Design review of a minibinder against a TNase-like domain-containing protein

The binder covered a surface of helices, strands and loops on a TNase-like domain-containing protein from Alphaproteobacteria. Much of this surface was nonpolar, with acidic and basic side chains alongside.

Target sequence, possibly one domain of the protein: MIPPPDPPAIIGQASVIDGDTLEIHGQRIRLWGIDAPESGQTCERGGQTYRCGQQAALRLARDIDGQVVTCAPHGRRDRYRRIVAKCSINMVSDSEWERVDVPVDLAAGLVVVGWAVDFPRYSGGEYADEEAMARESRNGMHAGTFIAPWEWRGRPR

Starting minibinder, 88 residues: MSDDDIKLEEGEHVIRGLSKKKLKKLMREVVKLGPTADEKQVKPLYFFLKQLLEKLESGEGEEVENLEIYINYNPETGDLTPKVERKK

The binder's second helix made most of the initial contacts. Its Phe47 lay against target Val104, Asp105, Ala108 and Gly109, while its Tyr46 met target Val112 and Met133 and hydrogen-bonded to Glu130. Binder Glu39, Lys43 and Lys50 formed salt bridges with target Arg59, Asp63 and Glu130, respectively. The first helix reached target Val112 and Met133, and the third strand reached Trp97.

All structures and binding outcomes here were computed predictions, and none was measured. A script chose the substitutions and made each mutant from the working design, the best one so far.

1. F47H, in the second helix, left predicted affinity about the same. Of the four target residues that binder Phe47 had covered, the smaller, more polar histidine kept only Val104. The reduced packing carried no evident cost, but the starting sequence remained the working design.

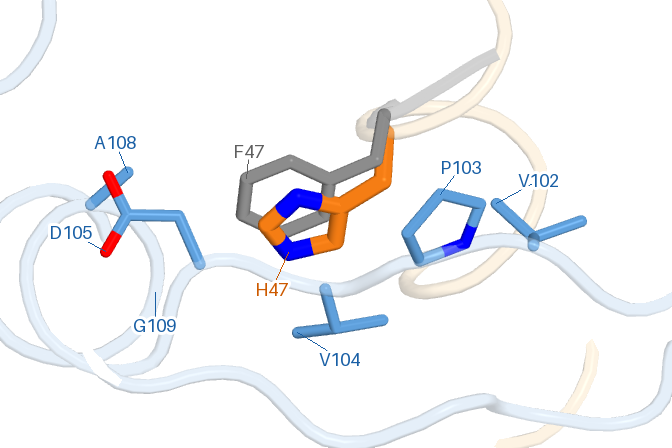
F47H beside target Val104, Asp105, Ala108 and Gly109, with the old side chain gray, the new one orange and target residues blue. These views use one predicted model apiece and draw its polar contacts as dashes; the text goes by what most predictions agree on, which may be fewer bonds.

2. With K83R, in the third strand, predicted affinity held steady. Binder Lys83 had grazed target Glu96, and arginine only brushed Trp97. Trading one positive side chain for another at the fringe seemed to matter little, and the substitution was not kept.

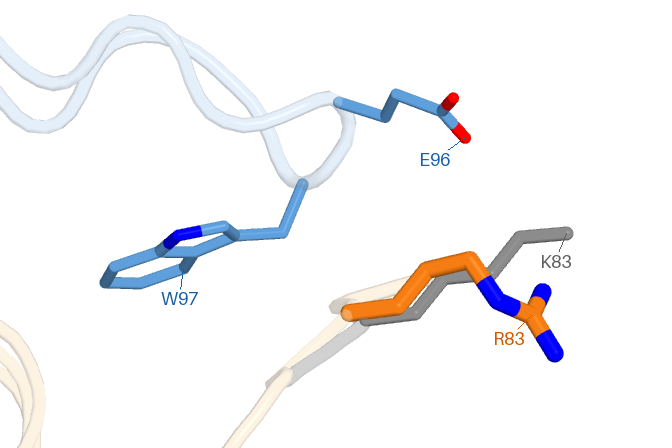
K83R near target Glu96 and Trp97.

3. M27L, in the first helix, made no appreciable difference to predicted affinity. Binder Met27 had rested against target Met133, which the shorter, branched leucine scarcely reached. That contact was therefore probably a minor one. The working design kept methionine.

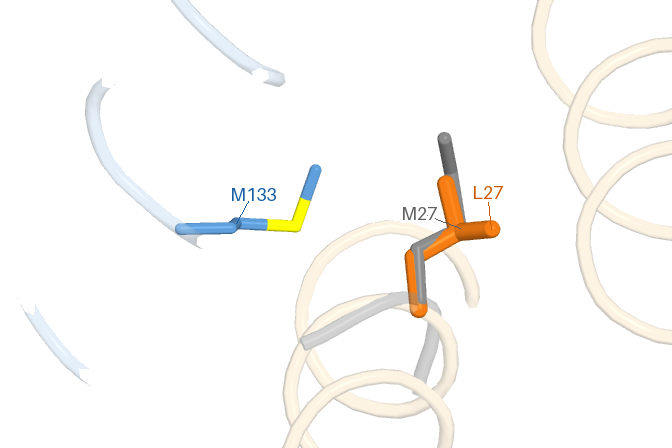
M27L next to target Met133.

4. M27Y, F48G and K50N together made predicted affinity fall sharply. Binder Met27 had contacted target Met133, Phe48 had grazed target Val102, and Lys50 had paired with target Glu130. The mutant could not be placed reliably, so its contacts were unknown. A lost salt bridge, a helix-loosening glycine or a bulky tyrosine could each have contributed. All were discarded.

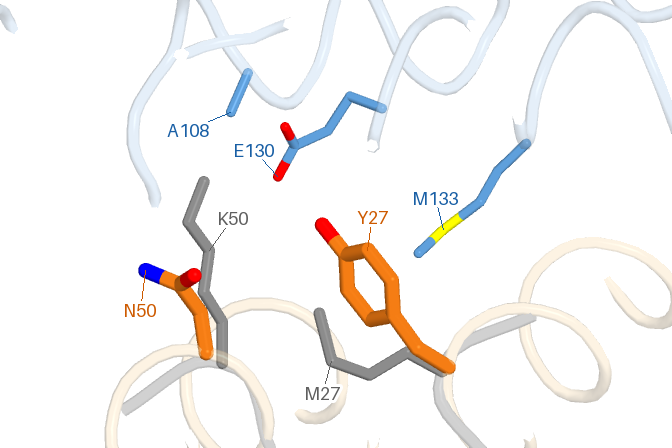
M27Y and K50N laid onto the earlier design's pose, with target Ala108, Glu130 and Met133.

5. R28H, in the first helix, left predicted affinity essentially unchanged. Histidine preserved the arginine's packing against target Met133 and added contact with Glu136, including a hydrogen bond. Such bonds compete with water, which may explain why this one brought no benefit. Arg28 stayed in the binder.

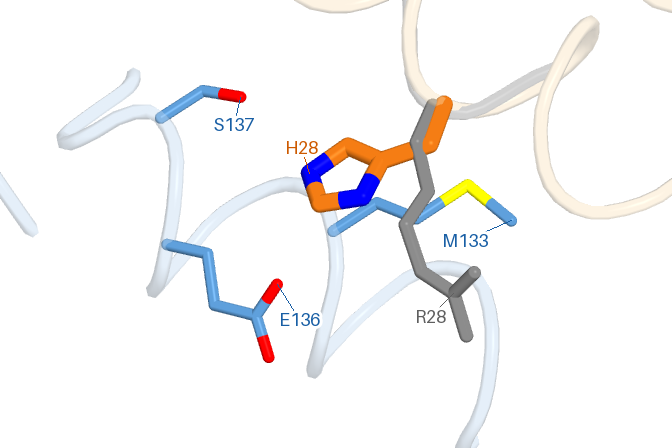
R28H with target Met133, Glu136 and Ser137.

6. With F48Q, in the second helix, predicted affinity rose. Binder Phe48 had only skimmed target Val102, whereas glutamine settled against both Val102 and Trp97. Its slimmer, flexible side chain may have fitted this spot better than a rigid ring, despite being more polar. This mutant became the working design.

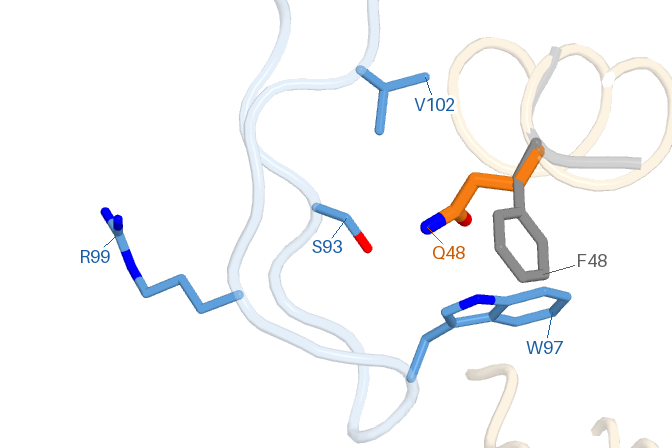
F48Q among target Ser93, Trp97, Arg99 and Val102.

7. Q51M, P82W and E85R were combined, and predicted affinity fell. In the binder's second helix, Met51 lay against target Val102, where glutamine had grazed Pro103. In its third strand, Arg85 gained a salt bridge to target Glu96, but Trp82 gave up the proline's contacts with target Ser95 and Trp97. Binder Pro44 and Gln48 also lost target Val102, and Lys43 lost target Met91. These losses may have outweighed the gains, though no single substitution could be blamed. The mutant was dropped.

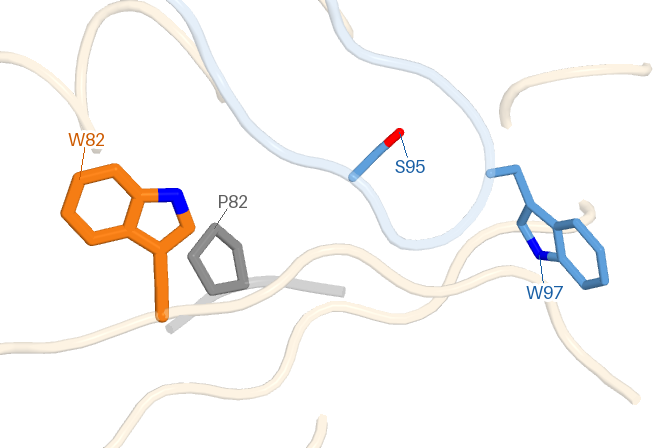
P82W beside target Ser95 and Trp97.

8. After V31I, F47L and Q48A, predicted affinity fell steeply. Binder Val31, in the first helix, had covered target Val112 and Met133, while Phe47 and Gln48 had covered the target patches around Val104 and Val102. No dependable complex emerged for the mutant. Shrinking two neighboring side chains may have removed too much packing, although the larger isoleucine could also have interfered. None was retained.

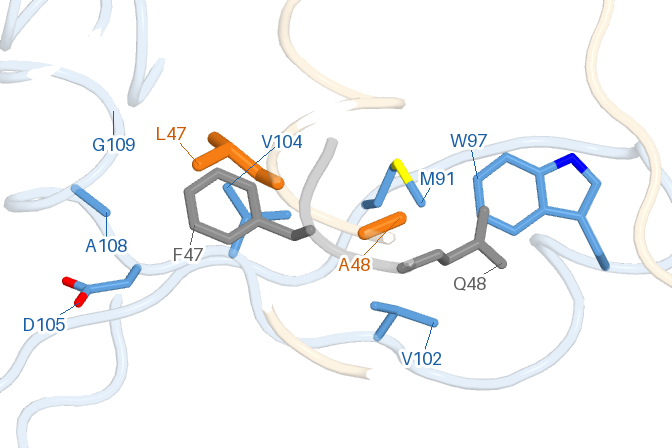
F47L and Q48A with target Trp97, Val102, Val104 and Ala108.

9. P44Q, in the second helix, kept predicted affinity level. Proline had contacted target Met91 and Val102, and glutamine held only Met91. Elsewhere, binder Val31 gained a backbone hydrogen bond to target Asn139, and binder Glu39 and Lys43 reached target Val113. Lys43 moved away from target Met91 and the like-charged Arg59, while binder Met27 lost target Met133. The changes apparently balanced, and the working design stayed as it was.

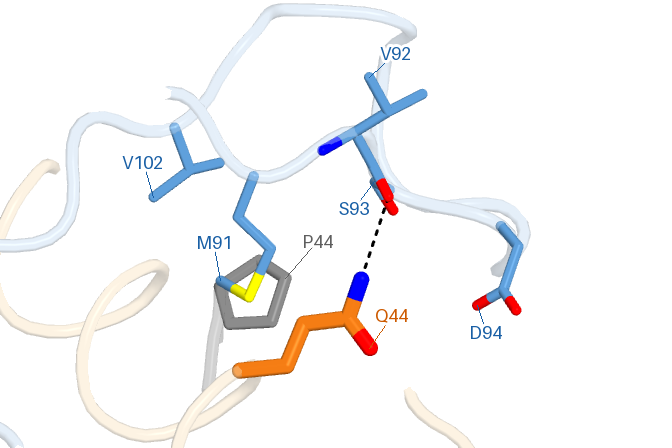
P44Q near target Met91, Ser93 and Val102.

10. K24R, L45I and F47W brought a fall in predicted affinity. Binder positions 24 and 45, in the first and second helices, had made only glancing contacts and now made fewer. Trp47 kept the phenylalanine's partners and added target Met91 and Gly109, but binder Pro44 lost its packing with target Val102, as did Tyr46 with target Glu130. The larger ring may have displaced its neighbors, though it was not tested alone. The set was rejected.

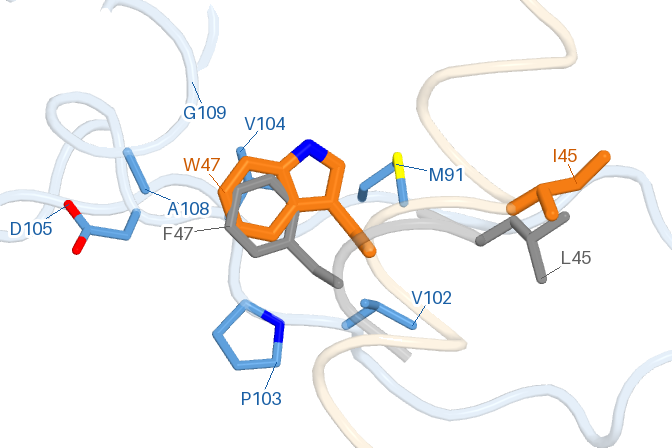
F47W and L45I with target Met91, Val104, Asp105, Ala108 and Gly109.

11. With Y46S, L49Y and V84Y, predicted affinity fell a long way. Binder Tyr46 had supplied both packing and a hydrogen bond to target Glu130, which serine was probably too short to reproduce. Binder Leu49 had lightly touched target Trp97 and Val84 had leaned on it, so two tyrosines might have crowded that area. With no trustworthy model of the complex, the cause remained open, and the working design was unchanged.

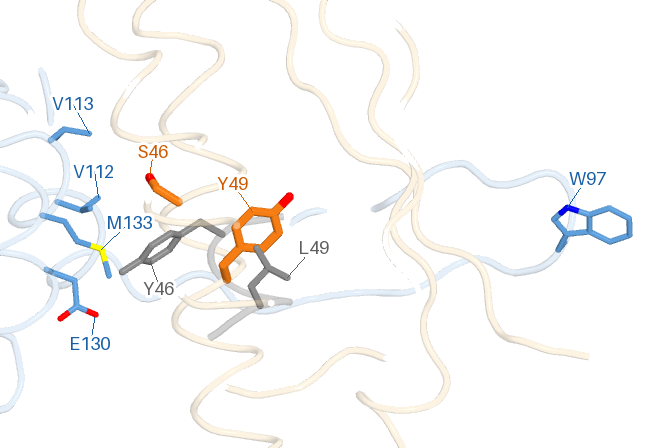
Y46S and L49Y with target Trp97, Val112, Glu130 and Met133.

12. P44Q, P82W and E85R were tried together, and predicted affinity rose. Binder Gln44 again kept target Met91 and lost Val102, while neither Trp82 nor Arg85 held a consistent contact. The binder shifted, gaining the backbone hydrogen bond from its Val31 to target Asn139 and packing Glu39 and Lys43 against target Val113 and Asp63, respectively. Its Met27 left target Met133, Glu39 lost a salt bridge to target Arg62, and Lys43 drew away from target Arg59. Since P44Q alone had been neutral and the other two had appeared in a poorer mutant, the benefit seemed to depend on the combination, and the contacts did not fully explain it. All three joined Gln48 in the working design.

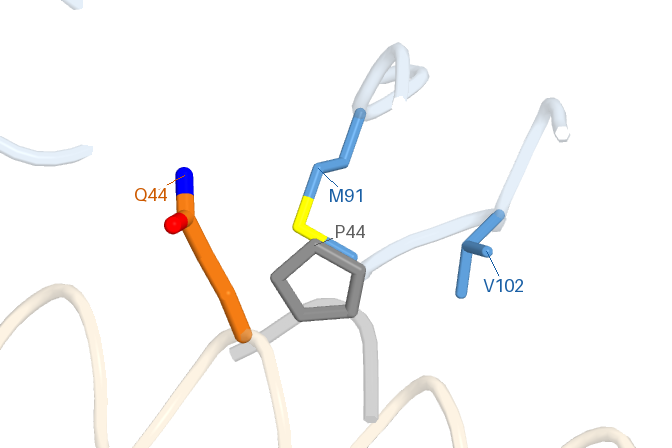
P44Q beside target Met91 and Val102.

13. K43Q, F47H and Q48L, all in the second helix, produced a rise in predicted affinity. Binder Gln43 stayed against target Asp63 and Gly109, without the lysine's salt bridge or its contact with Val113. His47 lost target Gly109 but kept Val104, Asp105 and Ala108, and hydrogen-bonded to the Asp105 backbone, which phenylalanine could not do. Leu48 made nonpolar contact with target Val102, which glutamine by then hardly reached. Binder Glu39 also gained a hydrogen bond to target Trp115, and binder Lys40 and Val42 met target Asp65 and Val113, respectively. The helix may have seated better as a whole, since F47H alone had been neutral in the starting design. The three were carried forward.

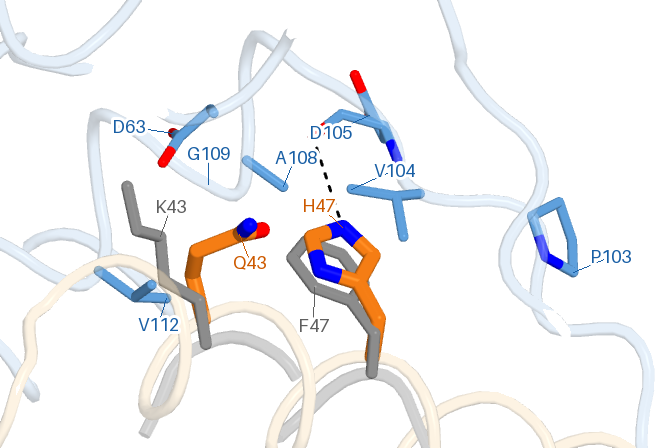
F47H and K43Q with target Asp63, Val104, Asp105, Ala108 and Gly109.

14. With E39R, R85K and R86S, predicted affinity fell heavily. Binder Glu39 had paired with target Arg59 and hydrogen-bonded to Trp115, whereas arginine put a positive charge beside Arg59. In the binder's third strand, Lys85 lost the arginine's packing with target Trp97, and Ser86 lost the salt bridge to target Glu98. Poorer charge matching at both sites was a likely cause, and new hydrogen bonds from binder Gln43 did not compensate. The mutant was set aside.

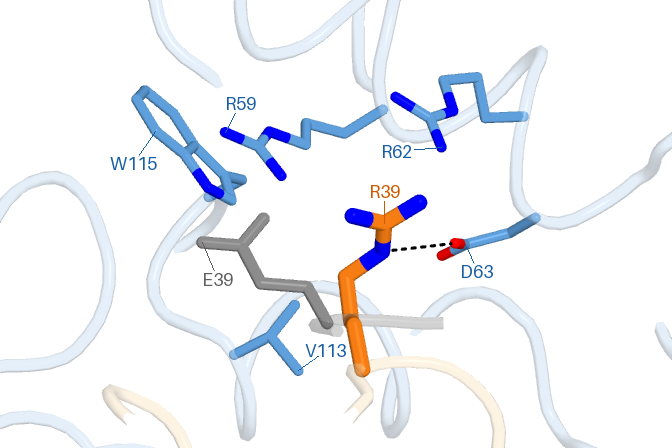
E39R among target Arg59, Arg62, Val113 and Trp115.

15. P35R, K40R and Y46D led to a large fall in predicted affinity. Binder Pro35, in a loop, had skirted target Ser137 to Asn139, and Lys40 had formed a salt bridge with target Asp65. The mutant's position on the target was too uncertain to interpret. Asp46 removed the binder's aromatic contact with target Val112 and Met133 and would have faced the like-charged Glu130, a plausible but unisolated cause. None of the three was adopted.

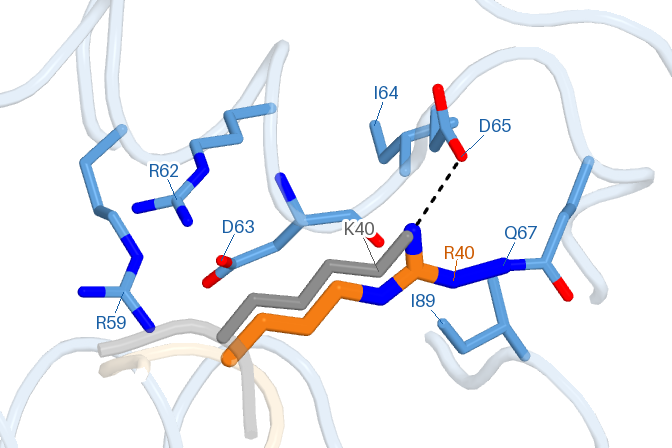
K40R near target Arg62, Asp63 and Asp65.

16. Q43M, in the second helix, made predicted affinity fall. Glutamine had sat against target Asp63 and Gly109, while methionine merely brushed Val104. Binder Val31 and Glu39 lost their hydrogen bonds to target Asn139 and Trp115, although binder Trp82 gained target Ser93 and Val102. A polar side chain probably suited the neighborhood of Asp63 better, and Gln43 was retained.

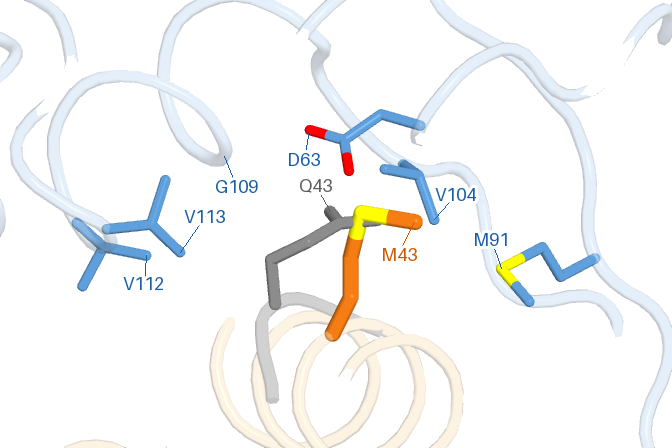
Q43M with target Asp63, Val104 and Gly109.

The best design was mutant 13, which carried K43Q, P44Q, F47H, F48L, P82W and E85R relative to the start. Its predicted affinity was far higher than the starting design's, and its interface was modelled with confidence.

Final sequence: MSDDDIKLEEGEHVIRGLSKKKLKKLMREVVKLGPTADEKQVQQLYHLLKQLLEKLESGEGEEVENLEIYINYNPETGDLTWKVRRKK

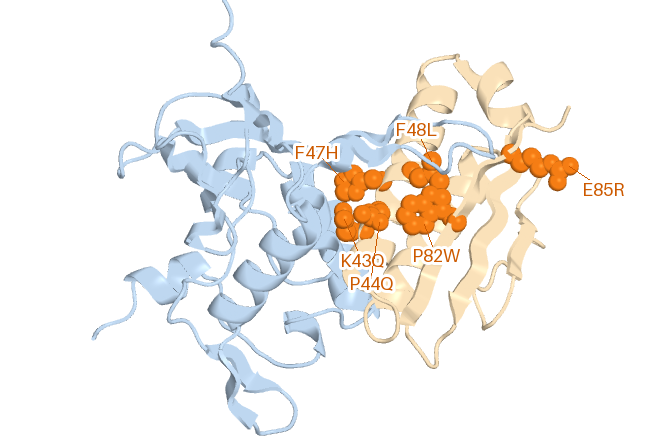
The whole final complex, with the target pale blue, the binder pale orange and side chains that differ from the start as orange spheres.

Overall, the predictions favored an interface carried by the binder's second helix. At position 46, tyrosine offered a ring for target Val112 and Met133 and a hydrogen bond for Glu130. Position 47 accepted a medium-sized ring over target Val104 and Ala108, with histidine able to bond to the Asp105 backbone. Glutamine or leucine at 48 could reach target Val102, and polar glutamine at 43 did better than methionine beside target Asp63. Binder Val31 added nonpolar packing and a backbone hydrogen bond, while Trp82 and Arg85 lay against target Met91 and Trp97 in the final model.

Around this core, the favored design matched the target's charges. Acidic binder residues at 38 and 39 faced target Arg62 and Arg59, and basic ones at 40, 50 and 86 faced target Asp65, Glu130 and Glu98. Single substitutions at binder positions 27, 28 and 83 changed little. The predictions disfavored mutants with a small polar or acidic residue at 46, arginine at 39, leucine or tryptophan at 47, or glycine or alanine at 48, although each of these was seen only alongside other substitutions.